Designing a minibinder against a cobalamin B12-binding domain

The target, from a cobalamin B12-binding domain-containing protein of Priestia: MLQRNRALLFCIEGEEHYLGIKMIAGLMREQGWEVKNLGANLPLPFALKSIERWDPDVVYLSISQVQLLPDLQKYIAEIESMPQHPLVLVGSRLLNTHDLSASGSSKIIFINHIQAFKD

The starting design, a 70-residue minibinder: MAKKLKKGESFVLNLTYPGGRKFQLRAPAFDLEEGMRELMKLLLAFVEYILKNPDPDDSDSDYPPGVTEV

Predicted starting complex, target first:
Amino acid sequence: MLQRNRALLFCIEGEEHYLGIKMIAGLMREQGWEVKNLGANLPLPFALKSIERWDPDVVYLSISQVQLLPDLQKYIAEIESMPQHPLVLVGSRLLNTHDLSASGSSKIIFINHIQAFKD
Amino acid sequence: MAKKLKKGESFVLNLTYPGGRKFQLRAPAFDLEEGMRELMKLLLAFVEYILKNPDPDDSDSDYPPGVTEV
């Protein structure tokens, strides 16, 4: 039985730049994914409850502020400990300079900034 | 009618997978909007590949087209 391709998207608490995940949500829907976009500034308890209730295959976290990196680690650790154990995508250009891998996780992918190459 | 497509222009998304493994998604496109759309298609194809292979084998090189391990 194939999975349903469900994605839950949000910006962690303190992150207000939501236009990126709005665009990503639209692109995912164009590819037939079922998407819930919870927007900016989502507190951790609400994120965990939403994952528990909806059981997404993928959770996409957006972060753009370096001061939020410690909080990002809390989100990763808590989501990793959930029985649902969804695949976590973290989108940010900040990831070029830091190893943010979650402890004990085999289900997290960090996504860096888009680059254009001209030939 | 429409803008001419430019040869050799491509858009790249770099991924860091668990275990320090790195992948590159590369898509040809004539502008940023098209490039982002094509890269999203590749990203989701790679994500679907991962979800279907819950016990990954690092000796396997059958990644979706446009995805390479670097």
């Amino acid at each position: 039985m194939l999975q349903r391709n469900r994605a839950l998207l949000f910006c962690i608490e303190g992150e207000e730049h939501y236009l990126g995940i709005k665009m990503i949500a639209g692109l995912m829907r164009e590819q037939g994914w079922e998407v819930k976009n919870l927007g900016a500034n989502l507190p951790l308890p609400f994120a965990l409850k939403s994952i528990e209730r909806w059981d997404p295959d993928v959770v996409y976290l957006s972060i753009s502020q370096v001061q939020l990196l410690p909080d990002l680690q809390k989100y990763i650790a808590e989501i990793e400990s959930m029985p649902q154990h969804p695949l976590v995508l973290v989108g940010s250009r900040l990831l070029n300079t830091h190893d943010l891998s979650a402890s004990g996780s085999s289900k997290i992918i960090f996504i860096n900034h888009i680059q254009a190459f001209k030939d | 009618m429409a803008k001419k497509l430019k040869k050799g222009e491509s858009f790249v998304l770099n991924l860091t997978y668990p275990g320090g493994r790195k992948f590159q998604l590369r898509a040809p496109a004539f502008d940023l909007e098209e490039g982002m759309r094509e890269l999203m298609k590749l990203l989701l194809a790679f994500v679907e590949y991962i979800l279907k292979n819950p016990d990954p084998d690092d000796s396997d090189s059958d990644y979706p087209p446009g995805v390479t391990e670097v």

The site has two parts. The binder's first strand runs along the target's C-terminal segment, making backbone hydrogen bonds from F110 to D119. The binder's first helix lies across a largely hydrophobic surface that includes target I24, L27, M28, W33, L87, L89, I111 and I114. All structures and binding effects here are computed estimates, and only experiments could confirm them.

Each step applies substitutions to the binder and is compared with the best design so far, initially the starting design.

Step 1. F11A, M40L and L42I together leave predicted affinity about the same. Binder F11 rests against target I114 and A116, whereas alanine only grazes I114 and Q115. On the helix, leucine at 40 keeps methionine's contact with target L27 but loses I24, and position 42 has no lasting contact in either form. The aromatic ring at 11 appears dispensable, but the starting design stays.

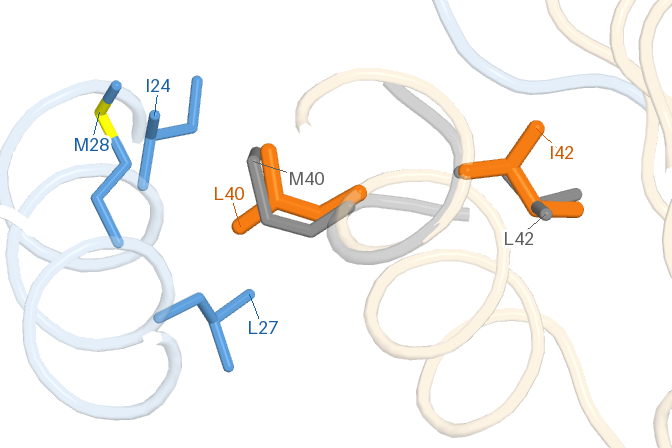
M40L and L42I near target I24, L27 and M28, with old side chains in gray, new ones in orange and target residues in blue. These views use one predicted model apiece and draw its polar contacts as dashes; the text goes by what most predictions agree on, which may be fewer bonds.

Step 2. With M36L and L51F, the calculation shows no clear preference, and neither is kept. Leucine at 36 meets target M23 and I114 just as methionine does. The larger phenylalanine at 51 retains target Q3 and L87 and also reaches D57 and V58. Touching more of the target does not necessarily improve the prediction.

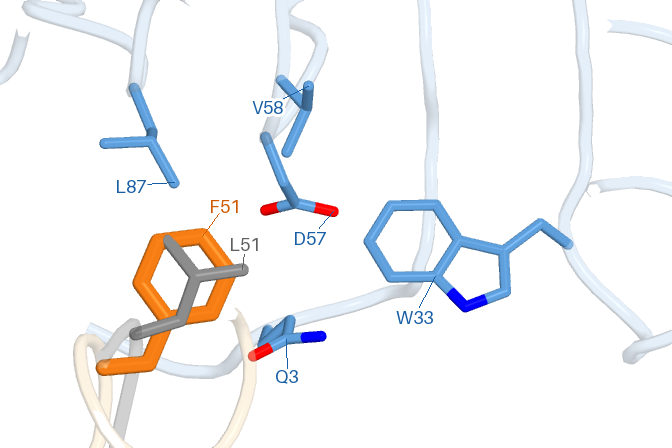
L51F with target Q3, W33, D57, V58 and L87.

Step 3. The combination of L13M, L39M and V47P comes out behind in the prediction and is dropped. Positions 13 and 39 both lose target I114. Binder V47 sits against target W33, L87 and L89, while proline meets only I109. Proline also lacks the amide hydrogen that a helix needs for its backbone bonding, making it a plausible culprit, although the three effects cannot be separated.

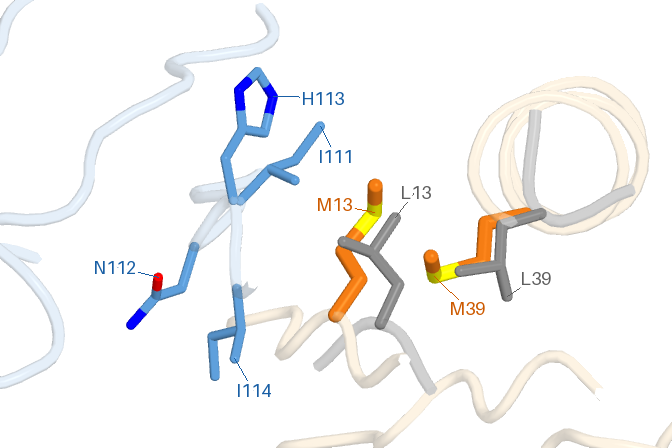
L13M and L39M beside target I111, N112, H113 and I114.

Step 4. F11A with P18N is favored by the calculation and becomes the best design so far. Alanine again gives up the packing on target I114 and A116. Binder P18 leans on target S106 and I108; asparagine keeps S106 and forms a backbone hydrogen bond with I108. Unlike proline, it has a backbone NH to donate, which may extend the strand pairing. Since F11A brings no gain in the company it has in step 1, P18N is the likelier cause, though it is not tested alone.

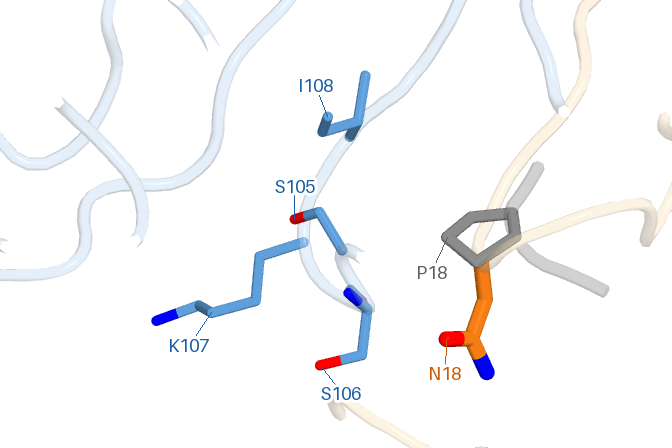
P18N alongside target S105, S106, K107 and I108.

Step 5. M36E and V47A come out level in the prediction and are not carried forward. Glutamate at 36 loses target M23 but still lies against I114, presumably through the carbon portion of its side chain. Alanine at 47 gives up valine's packing on target W33 and L89, merely brushing W33 and L87. A small side chain seems tolerable here, so the setback in step 3 may reflect proline's backbone more than lost bulk.

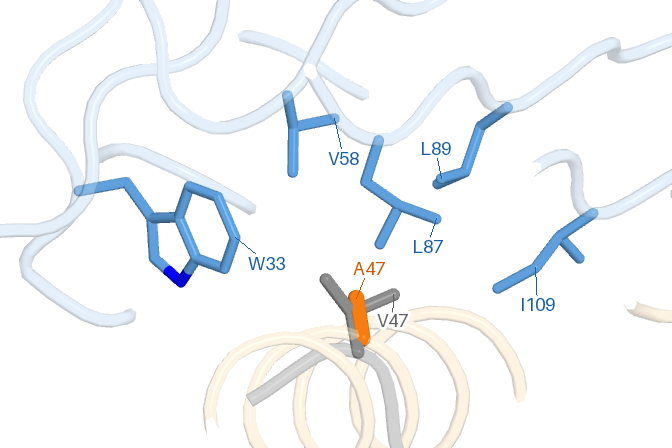
V47A facing target W33, V58, L87, L89 and I109.

Step 6. Predicted affinity is lower with L39Y and L43S, and both are discarded. Binder L39 covers target I114 and binder L43 covers target I111, but neither replacement holds a steady contact. Tyrosine may fit poorly, and serine is probably too short and polar to shield an isoleucine.

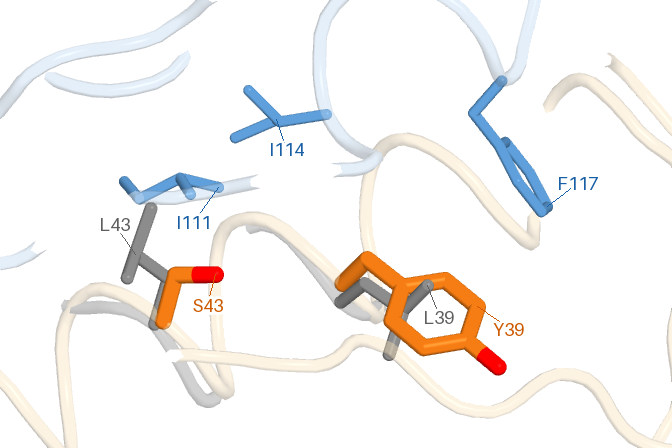
L39Y and L43S near target I111, I114 and F117.

Step 7. Y17E and L39K are disfavored by the calculation and set aside. Binder Y17 lies on target I109, which glutamate scarcely reaches. Lysine at 39 stays on target I114 and hydrogen-bonds to the backbone of I114 and A116. However, the binder shifts, and its V12 loses the backbone bond to target Q115. The new polar contacts apparently do not make up for the disturbed packing and pairing.

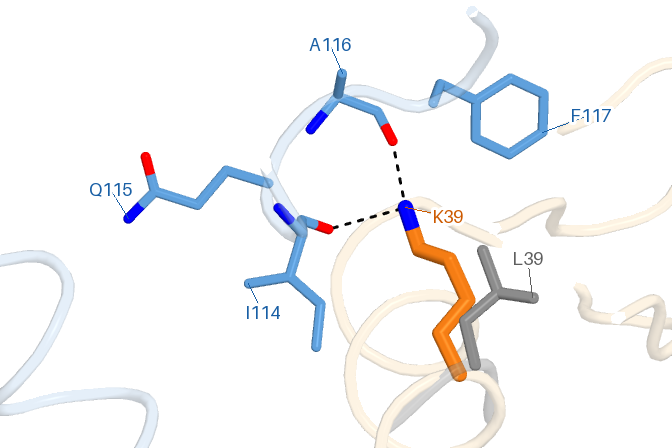
L39K with target I114, Q115, A116 and F117.

Step 8. L15R and L39H also come out behind in the prediction and are not kept. Leucine at 15 packs against target I109, whereas arginine only skims the stretch from I109 to N112. Histidine at 39 retains target I114. Nearby, binder L13 loses target I111, and binder N14 loses its backbone bond to target N112. A long, charged side chain beside these isoleucines may unsettle the paired strand.

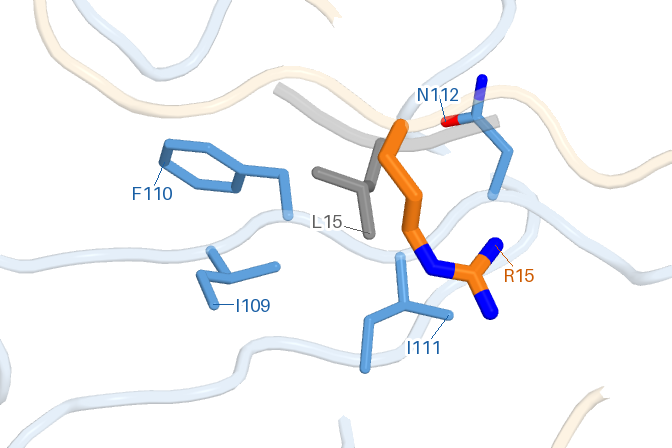
L15R along target I109, F110, I111 and N112.

Step 9. The calculation disfavors L44F with I50N, so the design from step 4 stands. Leucine at 44 contacts target M28, Q31 and W33; phenylalanine trades W33 for I24 and L27. Asparagine at 50 largely gives up isoleucine's contact with target L87, and binder R37 loses its salt bridge to target E30. Either the bulkier ring or the polar group facing a hydrophobic patch could be responsible.

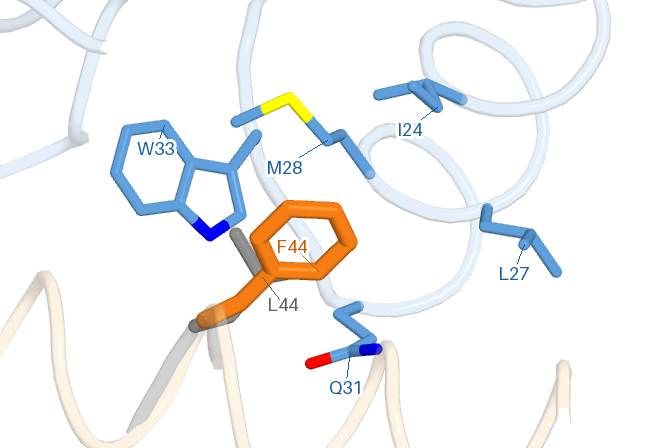
L44F among target I24, L27, M28, Q31 and W33.

Step 10. For P28K, M36E and M40Q, predicted affinity is higher, and all three enter the best design so far. Binder P28 has no regular partner on the target, but lysine forms a salt bridge with target D119. Glutamate at 36 keeps target I114 and loses M23, while glutamine at 40 keeps target L27 and loses I24. The new charge pair is an attractive explanation, especially as M36E brings no gain in step 5, but no variant isolates it.

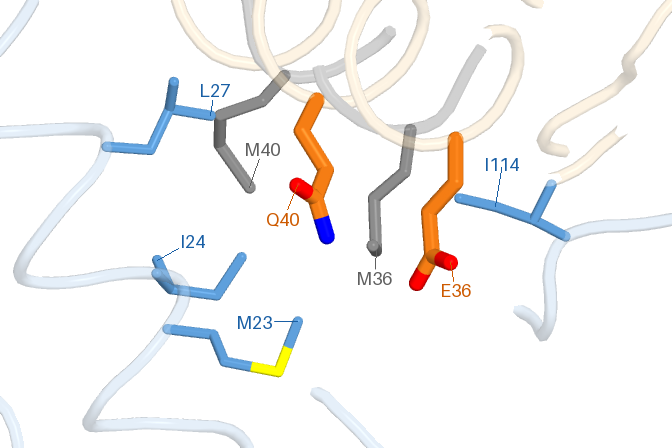
M40Q and M36E with target M23, I24, L27 and I114.

Step 11. E9D, L32S and E36L together lower predicted affinity and are dropped. Glutamate at 9 lies against target K118, which the shorter aspartate hardly reaches. Serine at 32 abandons leucine's packing on target Q115 and A116, and binder G8 loses its backbone bond to target D119. Leucine at 36 keeps target I114 and is tolerated in step 2, so the cost more likely comes from loosening the hold on the target's C-terminal end.

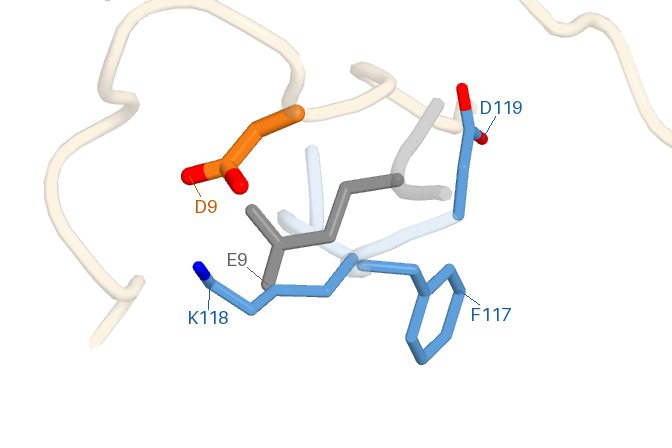
E9D beside target F117, K118 and D119.

Step 12. L32M, F46L and V47A make little difference to the prediction, and none is retained. Methionine at 32 adds target I114 to the Q115 and A116 that leucine already touches. Leucine at 46 loses phenylalanine's contact with target I109, and alanine at 47 again withdraws from W33 and L89. Binder L43 and I50 pick up target L89 and I109, respectively, which may compensate.

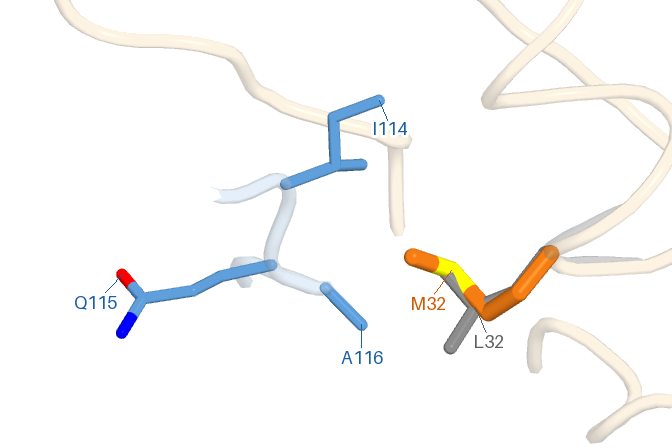
L32M against target I114, Q115 and A116.

Step 13. K3R with L13M comes out ahead in the prediction and becomes the best design so far. Position 3 only grazes target A116 as either residue. Methionine at 13 contacts target I111 and I114, as leucine does, so the direct contacts do not explain the gain. Its flexibility may help the strand settle, since binder V12 gains packing on target Q115 and binder L15 on target I111. In step 3, with different partners, the same methionine misses I114, so any benefit may depend on context.

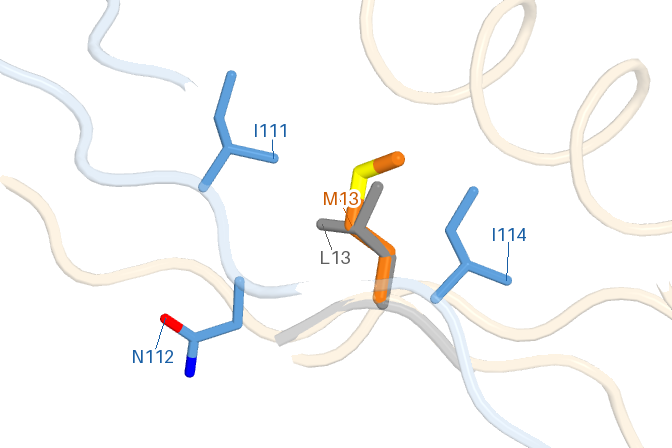
L13M with target I111, N112 and I114.

Step 14. Predicted affinity is essentially unchanged by L32M and S61P, which are not adopted. Methionine again extends the contacts of position 32 to target I114, while binder V12 loses its packing on target Q115. Position 61, in a loop, stays clear of the target before and after.

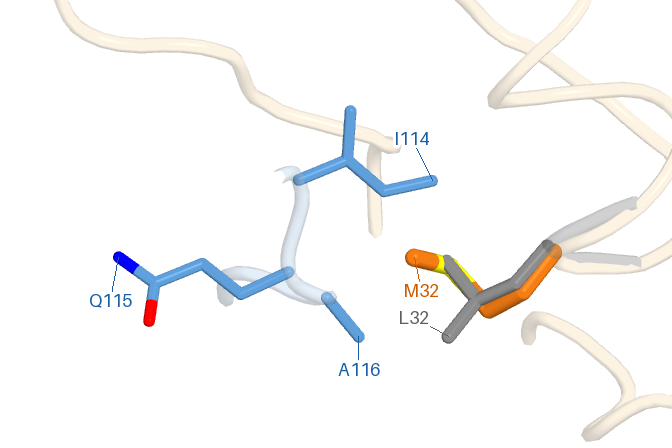
L32M next to target I114, Q115 and A116.

Step 15. L32M paired with D58P is neither favored nor disfavored, and the best design so far stands. The same exchange appears: position 32 gains target I114 and binder V12 comes off the side of target Q115. Neither aspartate nor proline at loop position 58 engages the target.

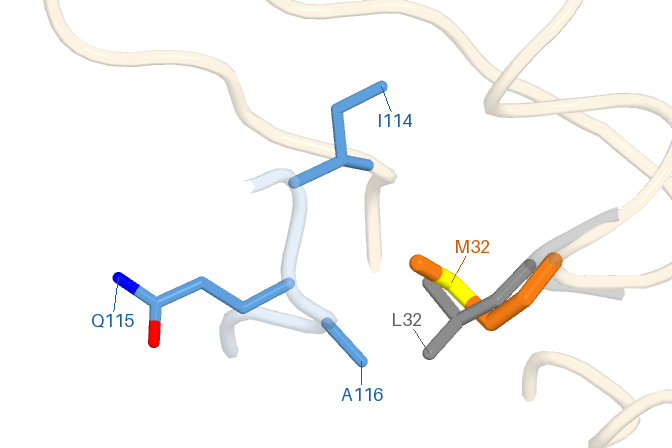
L32M and the target residues I114, Q115 and A116.

Step 16. L32M with L42I comes out about even in the prediction and is not kept. Methionine makes the same contacts, and position 42 remains off the interface. Binder N18 gains a hydrogen bond to the backbone of target K107, as it also does in step 14, without a clear predicted benefit.

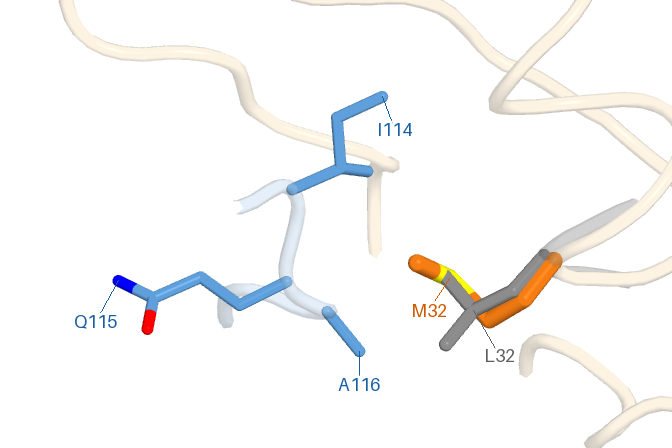
L32M shown with target I114, Q115 and A116.

Step 17. A2S, K22R and L32M leave the prediction much as it is, and none is carried forward. Positions 2 and 22 make no sustained contact with the target in either form. Methionine at 32 once more adds target I114 while binder V12 loses packing on target Q115, suggesting that leucine and methionine serve about equally well.

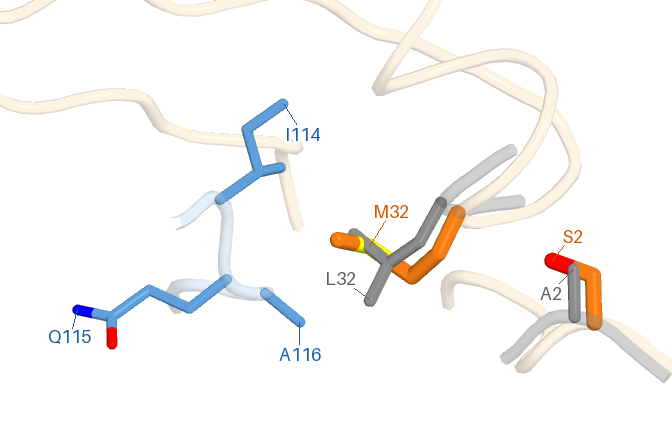
L32M and A2S, with target I114, Q115 and A116.

The best design overall comes from step 13 and carries K3R, F11A, L13M, P18N, P28K, M36E and M40Q. It comes out far ahead of the starting design in the prediction, and its interface is modelled with confidence.

The final sequence: MARKLKKGESAVMNLTYNGGRKFQLRAKAFDLEEGERELQKLLLAFVEYILKNPDPDDSDSDYPPGVTEV

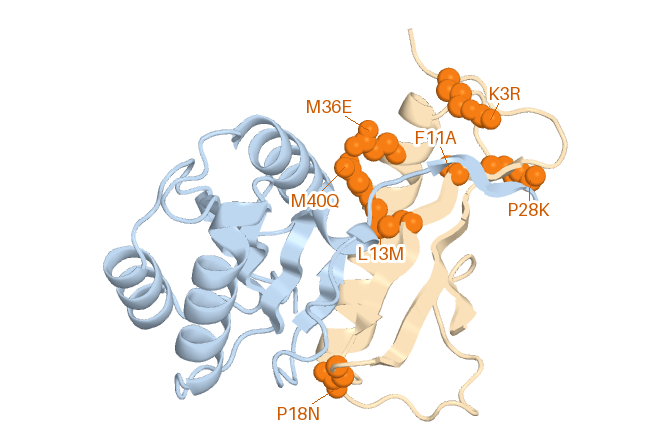
The whole final complex, with the target in pale blue, the binder in pale orange and side chains that differ from the start as orange spheres.

For this target, the predictions favor a binder strand that pairs along the C-terminal segment. Binder G8, S10, V12, N14, T16 and N18 make backbone bonds to target D119, F117, Q115, N112, F110 and I108, respectively. Position 18 appears to want a residue with a free backbone NH. Hydrophobic side chains at binder 13, 15 and 17, together with leucines at 39 and 43, cover target I109, I111 and I114. Further along the helix, binder L44, V47, I50 and L51 cover the surface around target M28, W33, L87 and L89. Leucine or methionine suits position 32, and a positive side chain at 28 can join binder R26 in pairing with target D119.

The calculation tolerates alanine at binder 11 and 47, and longer polar side chains at 36 and 40. Because the substitutions come in groups, the warnings are inferences: avoid proline at 47, charge at 15 or 17, small polar residues at 32, 43 or 50, and replacement of L39, since every alternative tried there belongs to a disfavored design.